Researcher: This site on YoeB, a putative mRNA interferase from Pseudomonadota, is a hydrophobic patch bordered by charged side chains, many of them basic. A binder has to cover the patch while accommodating those charges.

The target sequence is: MKTRFTKRGAADYQYWQGSNAKIFERIRILIHAIHADPLGGIGKPERLRHYKNPALYSRRIDREHRLVYSMVNDELTIIACRYHYDDV

The starting minibinder, 70 residues long, is: QPKLDANGELTKSERVDNLGDAILEKMAERRAEIRAKQGDSPEGIQARDAVFAAMVPKLQKALKELKKLQ

The two are predicted to dock like this:
Amino acid sequence: MKTRFTKRGAADYQYWQGSNAKIFERIRILIHAIHADPLGGIGKPERLRHYKNPALYSRRIDREHRLVYSMVNDELTIIACRYHYDDV
Amino acid sequence: QPKLDANGELTKSERVDNLGDAILEKMAERRAEIRAKQGDSPEGIQARDAVFAAMVPKLQKALKELKKLQ
């Protein structure tokens, strides 16, 4: 399974890599967990219902932060992993 | 915000999700400790990968089964 980051996803990821080792490792674990089961498992996975084309999903990092991703044609795209990704 | 049933108790699904979150927290702690001690050496990378590979697929399967069986 191929993993890509959007511009925001990469910026958020790098932010955590430089600022909070535990949150960074939590994100790493969640990414590996998505590879093993994209729709179920750890992190309270949810479909973000307001988003279509592609469908967006989230997993919980902590109270303030969510890992937001899409899965299209066996490609995982990390869209955001800092703050809530809400509201169109 | 926790999901509560009609009696004000955590739902089964919320209890299972909370268990998964607690285990995720422990695993993240362990991986961060390994990185602090061994950095990104080949040994440190392998040790962190072993934490993930040994636990996460089985954990995800177990959590899904717990939600189904209850």

Modeller: Two binder helices share that job, covering target Ile29, Leu30, Ala33 and Ile42. Every effect on binding described here, like every structure, comes from computation rather than experiment. Each step edits the parent sequence, meaning the best design so far.

Researcher: In the binder's first helix, Glu25 forms a salt bridge with target Lys22, and Ala28 lies against target Glu25 and Arg26. In the second, Phe52 touches target Ile29 and His32. Does E25F/A28E/F52Y compromise binding?

Modeller: Yes, it is predicted to, and no reliable bound arrangement emerges. Losing a salt bridge and placing an acid beside target Glu25 could both hurt, but the edits cannot be separated.

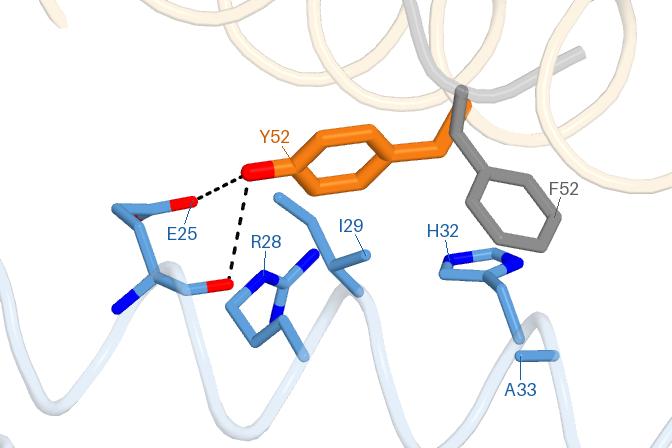
Binder edit F52Y is shown near target Ile29 and His32, with the old side chain gray, the new one orange and target residues blue. Each close-up shows one of several predicted models, with close polar atoms joined by dashes; the text counts only contacts that most of the models share.

Researcher: What's the verdict on A28S alone, at that alanine facing target Glu25 and Arg26?

Modeller: Unfavorable: weaker predicted binding, with the binder's placement uncertain. Serine is only a little larger, but its hydroxyl may give up water without finding a hydrogen-bond partner.

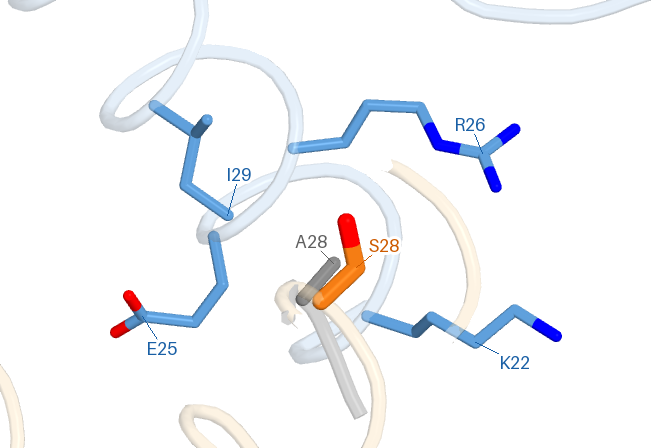
A28S is shown near target Glu25 and Arg26.

Researcher: E25P replaces the binder glutamate paired with target Lys22. Is that variant a stronger binder?

Modeller: No, it is modelled as weaker, without a dependable complex. Proline removes the charge and a backbone hydrogen-bond donor, so it may disturb the helix as well.

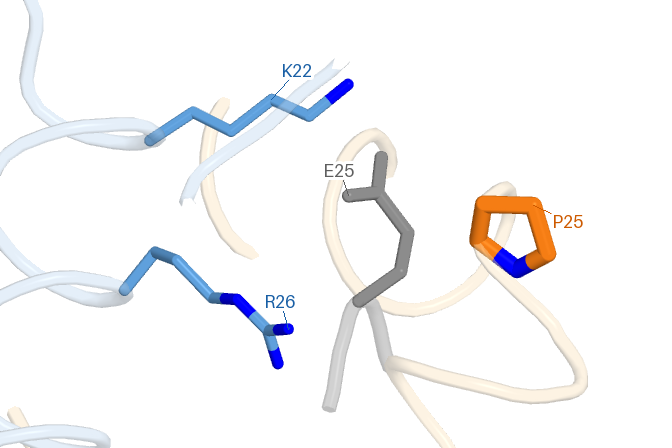
E25P is shown beside target Lys22 and Arg26.

Researcher: Binder Asp17 touches target Lys44, Leu24 nestles among target Arg26, Ile29, Leu30 and Ile42, and binder Glu25 pairs with target Lys22. Would D17Y/L24W/E25I be a step backward?

Modeller: Yes, computed binding worsens, and the new contacts are unresolved. Tryptophan may crowd the patch, while losing both acids could reduce attraction to its basic rim.

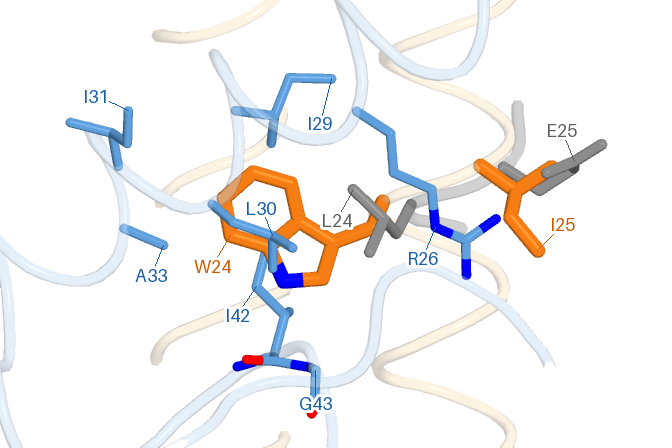
L24W/E25I is overlaid on the parent's pose near target Arg26, Ile29, Leu30 and Ile42.

Researcher: What happens to binding when A28Y puts a ring where alanine meets target Glu25 and Arg26?

Modeller: It probably deteriorates, according to the prediction. No clear docking results, and I infer that a space suited to a methyl group cannot take tyrosine.

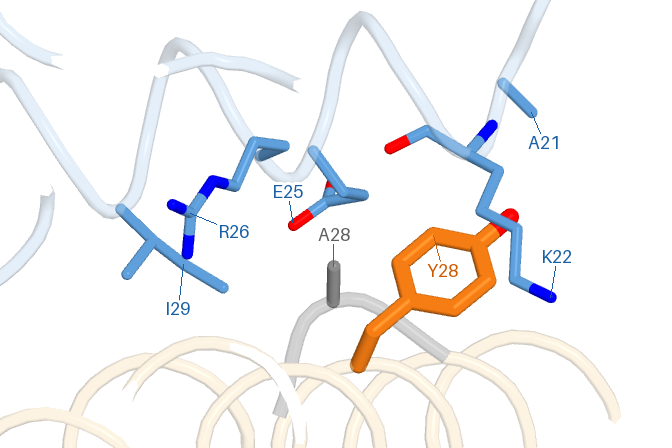
A28Y is shown near target Lys22, Glu25 and Arg26.

Researcher: E25W/A28Q/E29N changes that same alanine and the binder glutamates paired with target Lys22. Tighter or looser?

Modeller: Looser, in the model, with no trustworthy geometry. Target Lys22 loses its charged partners while bulk is added nearby, and either could be responsible.

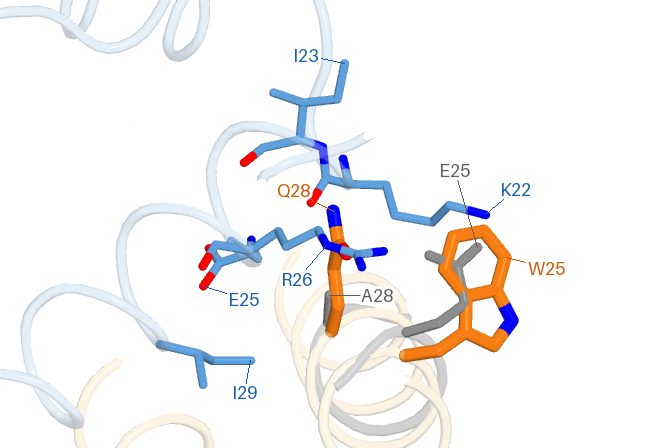
E25W/A28Q is overlaid on the parent's pose near target Lys22, Glu25 and Arg26.

Researcher: On the binder's second helix, Arg48 pairs with target Glu25, which binder Ala28 also touches, and Lys64 pairs with target Asp37. Does A28V/R48M/K64E compromise binding?

Modeller: Yes, predicted binding suffers, and the binder cannot be placed reliably. A branched side chain in tight quarters, a lost salt bridge and a reversed charge are all plausible causes.

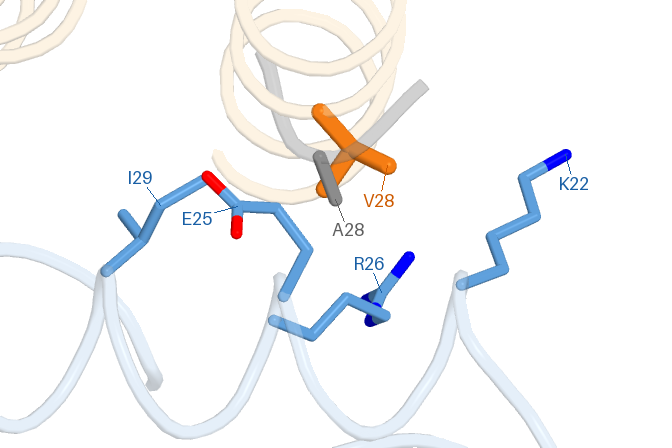
A28V is shown near target Glu25, Arg26 and Ile29.

Researcher: Binder Met27, on the first helix, rests on target Ile29. What's the verdict on M27W?

Modeller: Unfavorable: binding is expected to weaken. The tryptophan's contacts are uncertain, but a rigid indole may fit around isoleucine less well than flexible methionine does.

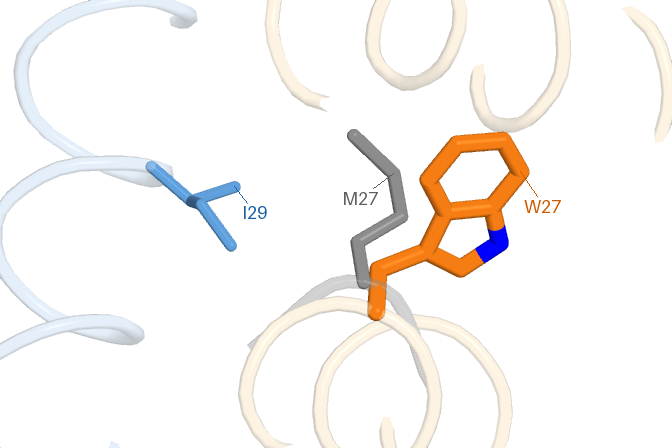
M27W is shown beside target Ile29.

Researcher: L24F changes the leucine lying among target Arg26, Ile29, Leu30 and Ile42. Is this variant a stronger binder?

Modeller: No, it is predicted to be weaker, with no settled binding mode. Phenylalanine is also hydrophobic, which suggests that size and shape matter at this position.

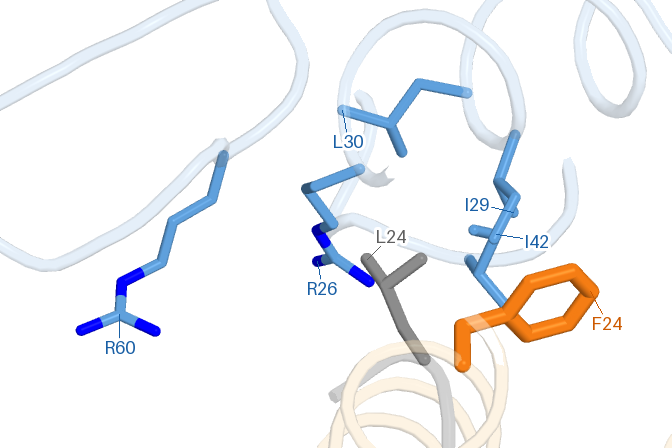
L24F is shown among target Arg26, Ile29, Leu30 and Ile42.

Researcher: Binder Met27 touches target Ile29, while binder Ala28 and Arg48 both meet target Glu25. Would M27R/A28S/R48L be a step backward?

Modeller: Yes, modelled binding worsens and the complex is poorly defined. A28S is already unfavorable alone. Putting a charge against isoleucine and removing a salt bridge may also cost something.

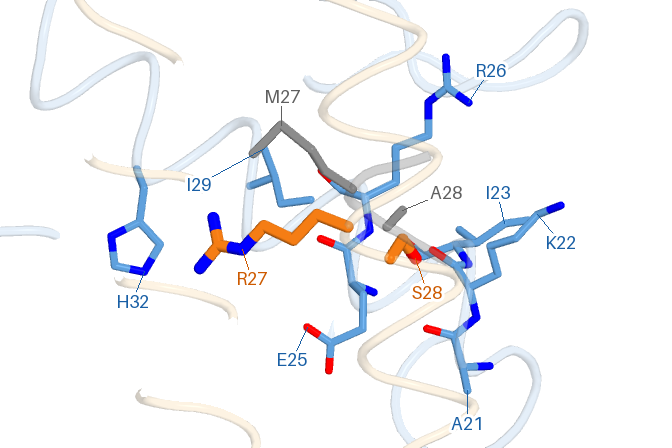
M27R/A28S is overlaid on the parent's pose near target Glu25, Arg26 and Ile29.

Researcher: E25D shortens the binder acid that lies against target Lys22 and pairs with it. What happens to binding?

Modeller: It probably stays level, by the prediction, so the parent sequence is still the starting design. The aspartate bridges to target Lys22 and Arg26, and binder Arg35 gains contact with target Phe24. However, binder Glu14 and Glu29 lose their salt bridges, and binder Gln60 leaves target Gly41. The gains and losses appear to cancel.

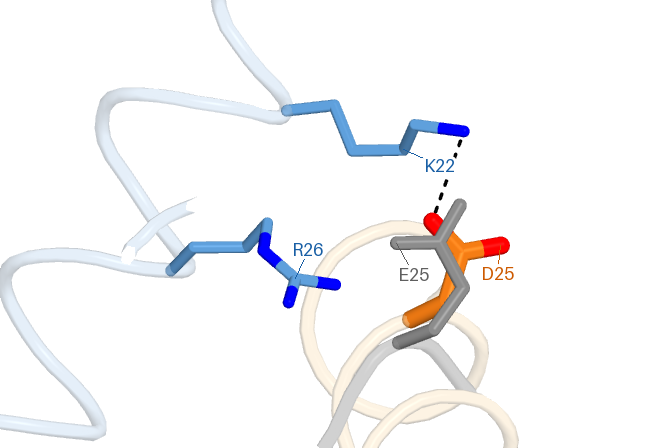
E25D is shown beside target Lys22 and Arg26.

Researcher: Binder Ala28 meets target Glu25 and Arg26, binder Phe52 covers target Ile29 and His32, and binder Val56 touches target Ala33. Tighter or looser after A28K/F52Y/V56W?

Modeller: Looser is the prediction, without a credible bound structure. Every edit enlarges a side chain already touching the target, so crowding is a reasonable guess.

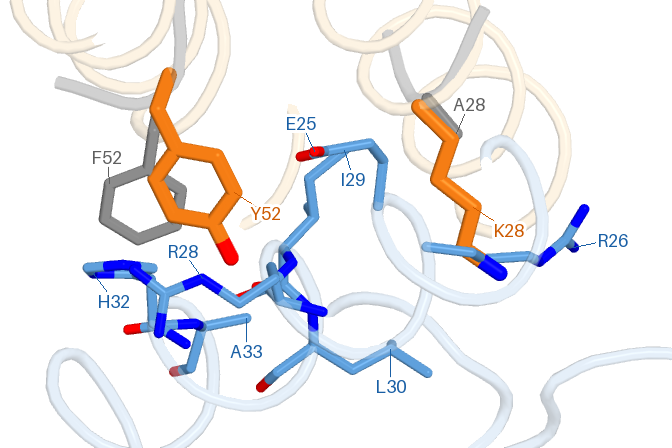
A28K/F52Y is overlaid on the parent's pose near target Glu25, Arg26, Ile29 and His32.

Researcher: Binder Arg31, on the first helix, touches target Ile29 and forms a salt bridge with target Glu25, close to target Arg28. Does R31A compromise binding?

Modeller: No, it's a large predicted improvement, and this variant becomes the parent sequence. Ala31 still touches target Glu25, although binder Ala28 no longer does. Binder Ala32 now reaches target Lys22, and binder Arg35 meets target Ala21 and hydrogen-bonds to the backbone of target Gln17. Relieving repulsion from target Arg28 and letting the helix settle may outweigh the lost salt bridge.

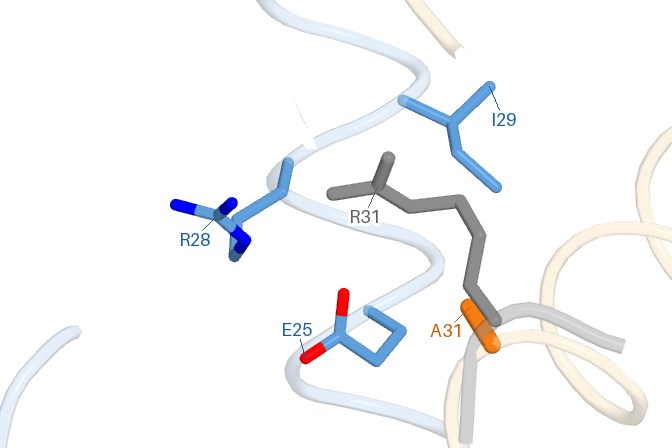
R31A is shown near target Glu25, Arg28 and Ile29.

Researcher: Binder Glu25 now pairs with target Lys22 and Arg26. On the second helix, Leu59 touches target Ile42, while Gln60 hydrogen-bonds to target Arg59 and the backbone of target Ala33 and Ile42. What's the verdict on E25K/L59M/Q60Y?

Modeller: Unfavorable: much weaker computed binding, and no reliable placement. Lysine would face positive charges, and tyrosine probably cannot reproduce the glutamine amide's hydrogen bonds. Each edit's share is unknown.

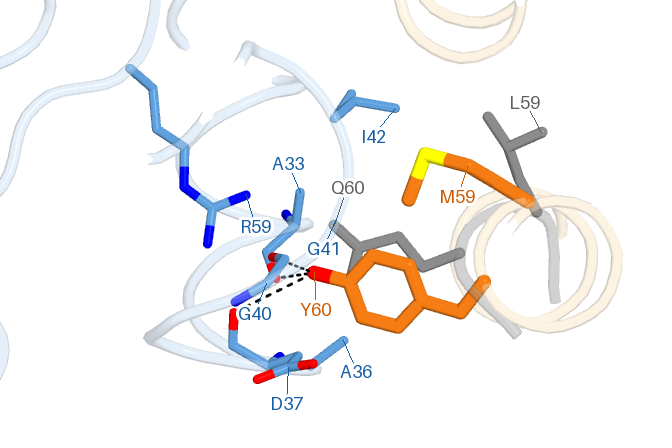
L59M/Q60Y is shown near target Ala33, Ile42 and Arg59.

Researcher: D17F/L24E/Q60H replaces the aspartate against target Lys44, the leucine on the hydrophobic patch and that same hydrogen-bonding glutamine. Is this variant a stronger binder?

Modeller: No, it is predicted to be far weaker, and its contacts cannot be assigned. Burying a carboxylate among hydrophobic residues is usually costly, though the other edits may contribute too.

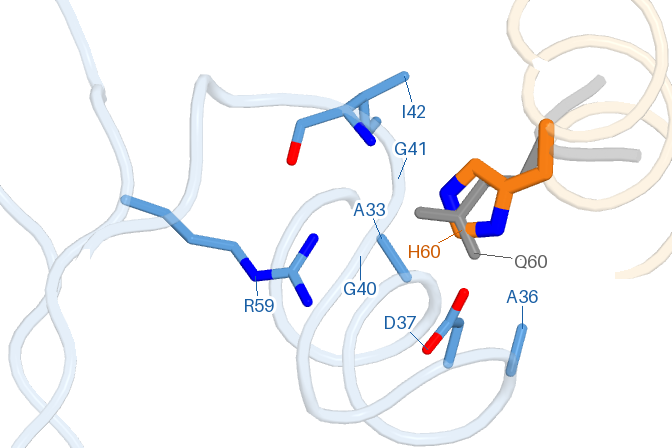
Q60H is shown near target Ala33, Ile42 and Arg59.

Researcher: Binder Ala53, on the second helix, only grazes target His32. Would A53T be a step backward?

Modeller: No, the prediction is more like standing still, and the edit is not kept. Threonine also just brushes that histidine, so it seems to add little.

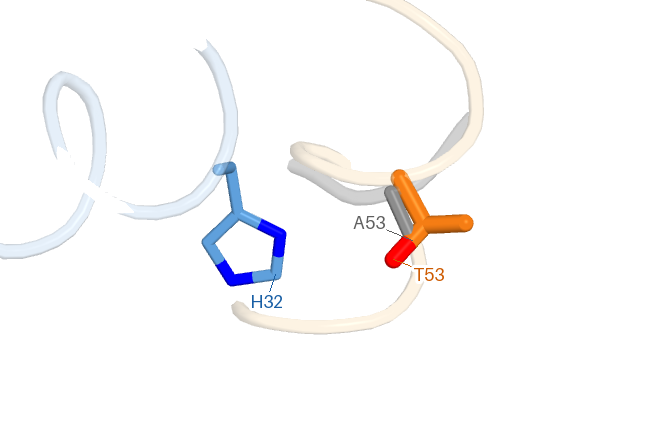
A53T is shown beside target His32.

Researcher: What happens to binding with A53L, at the same glancing contact with target His32?

Modeller: It probably deteriorates, in the model. Leucine does settle against the histidine, and binder Asp21 gains a salt bridge to target Lys44. But binder Asp49 loses its hydrogen bond to target His32, binder Ile45 its backbone hydrogen bond to target Arg28, and binder Ala32 its contact with target Lys22. The added bulk may displace more useful interactions.

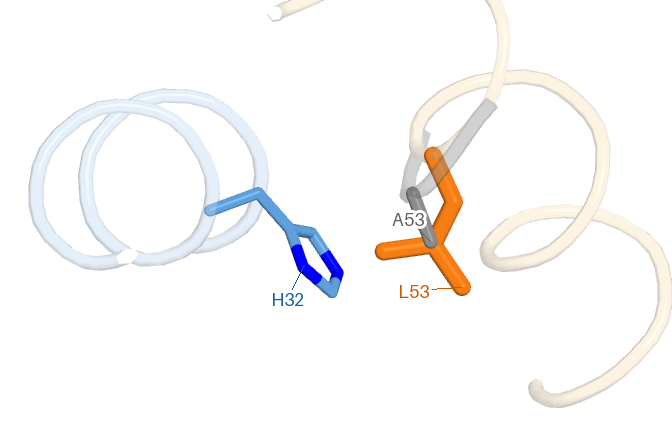
A53L is shown beside target His32.

Researcher: Binder Arg35 touches target Ala21 and the backbone of target Gln17, while binder Lys12 and Ala54 make no consistent target contact. Tighter or looser after K12H/R35A/A54V?

Modeller: Tighter, as predicted binding goes, and all three edits join the parent sequence. None of the new residues steadily touches the target. Binder Asp40 loses a hydrogen bond to target Gln17, binder Arg48 its packing against target Glu25, and binder Lys64 its salt bridge to target Asp37. The contacts do not explain the gain, and no single edit can take credit.

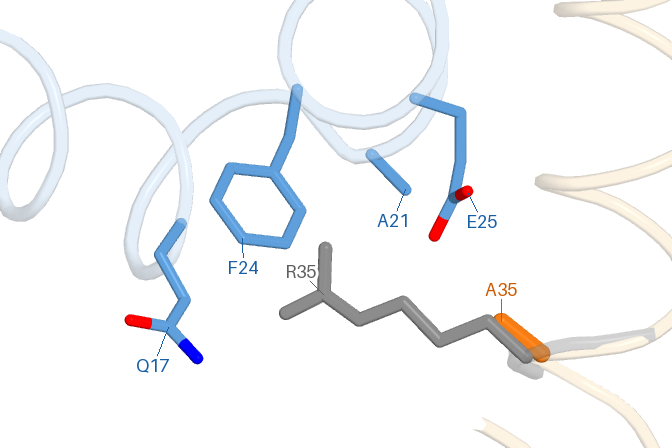
R35A is shown near target Gln17, Ala21, Phe24 and Glu25.

Researcher: Binder Glu29 pairs with target Lys22, binder Ala32 touches target Ala21 and Lys22, and binder Ile45 makes a backbone hydrogen bond to target Arg28. Does E29A/A32L/I45V compromise binding?

Modeller: Yes, it is expected to, so the parent sequence stands. The binder sits differently, with none of the new residues in steady target contact. The lost charge or the bulkier leucine might drive that shift.

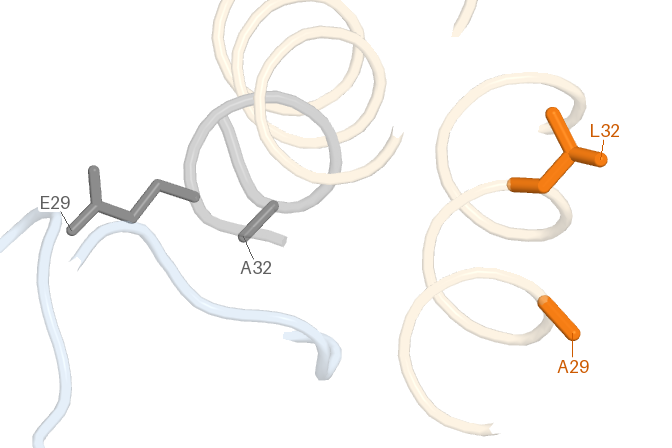
E29A/A32L is shown with the parent binder overlaid on the new pose and no target residue near enough to draw.

Researcher: Which design is best overall?

Modeller: The one carrying K12H/R31A/R35A/A54V. It is predicted to bind far better than the start, with a confidently modelled interface.

Its sequence is: QPKLDANGELTHSERVDNLGDAILEKMAERAAEIAAKQGDSPEGIQARDAVFAVMVPKLQKALKELKKLQ

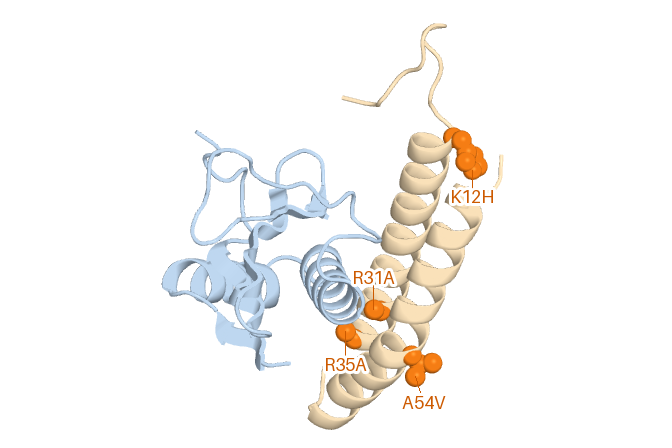
The whole final complex is shown with the target pale blue, the binder pale orange and side chains that differ from the start as orange spheres.

Researcher: What does this target want from a binder?

Modeller: The predictions favor a closely fitted hydrophobic center: binder Leu24, Met27, Phe52, Val56 and Leu59 over target Ile29, Leu30, Ala33 and Ile42. Beside it, binder Gln60 supplies an amide for hydrogen bonds to the target backbone, though no variant isolates its contribution.

Around that center, the favored design pairs opposite charges. Binder Glu14 meets target Lys44, binder Asp21 meets target Arg26 and Arg60, and binder Glu25 and Glu29 meet target Lys22, with aspartate serving about as well at position 25. Binder Asp49 pairs with target Arg28, and binder Arg48 with target Glu25.

The predictions also favor alanine at binder positions 28 and 31, and a small residue at 53. They argue against arginine at 31 near target Arg28, aromatic rings at binder positions 24 and 27, proline at 25, and even the modest change to serine at 28.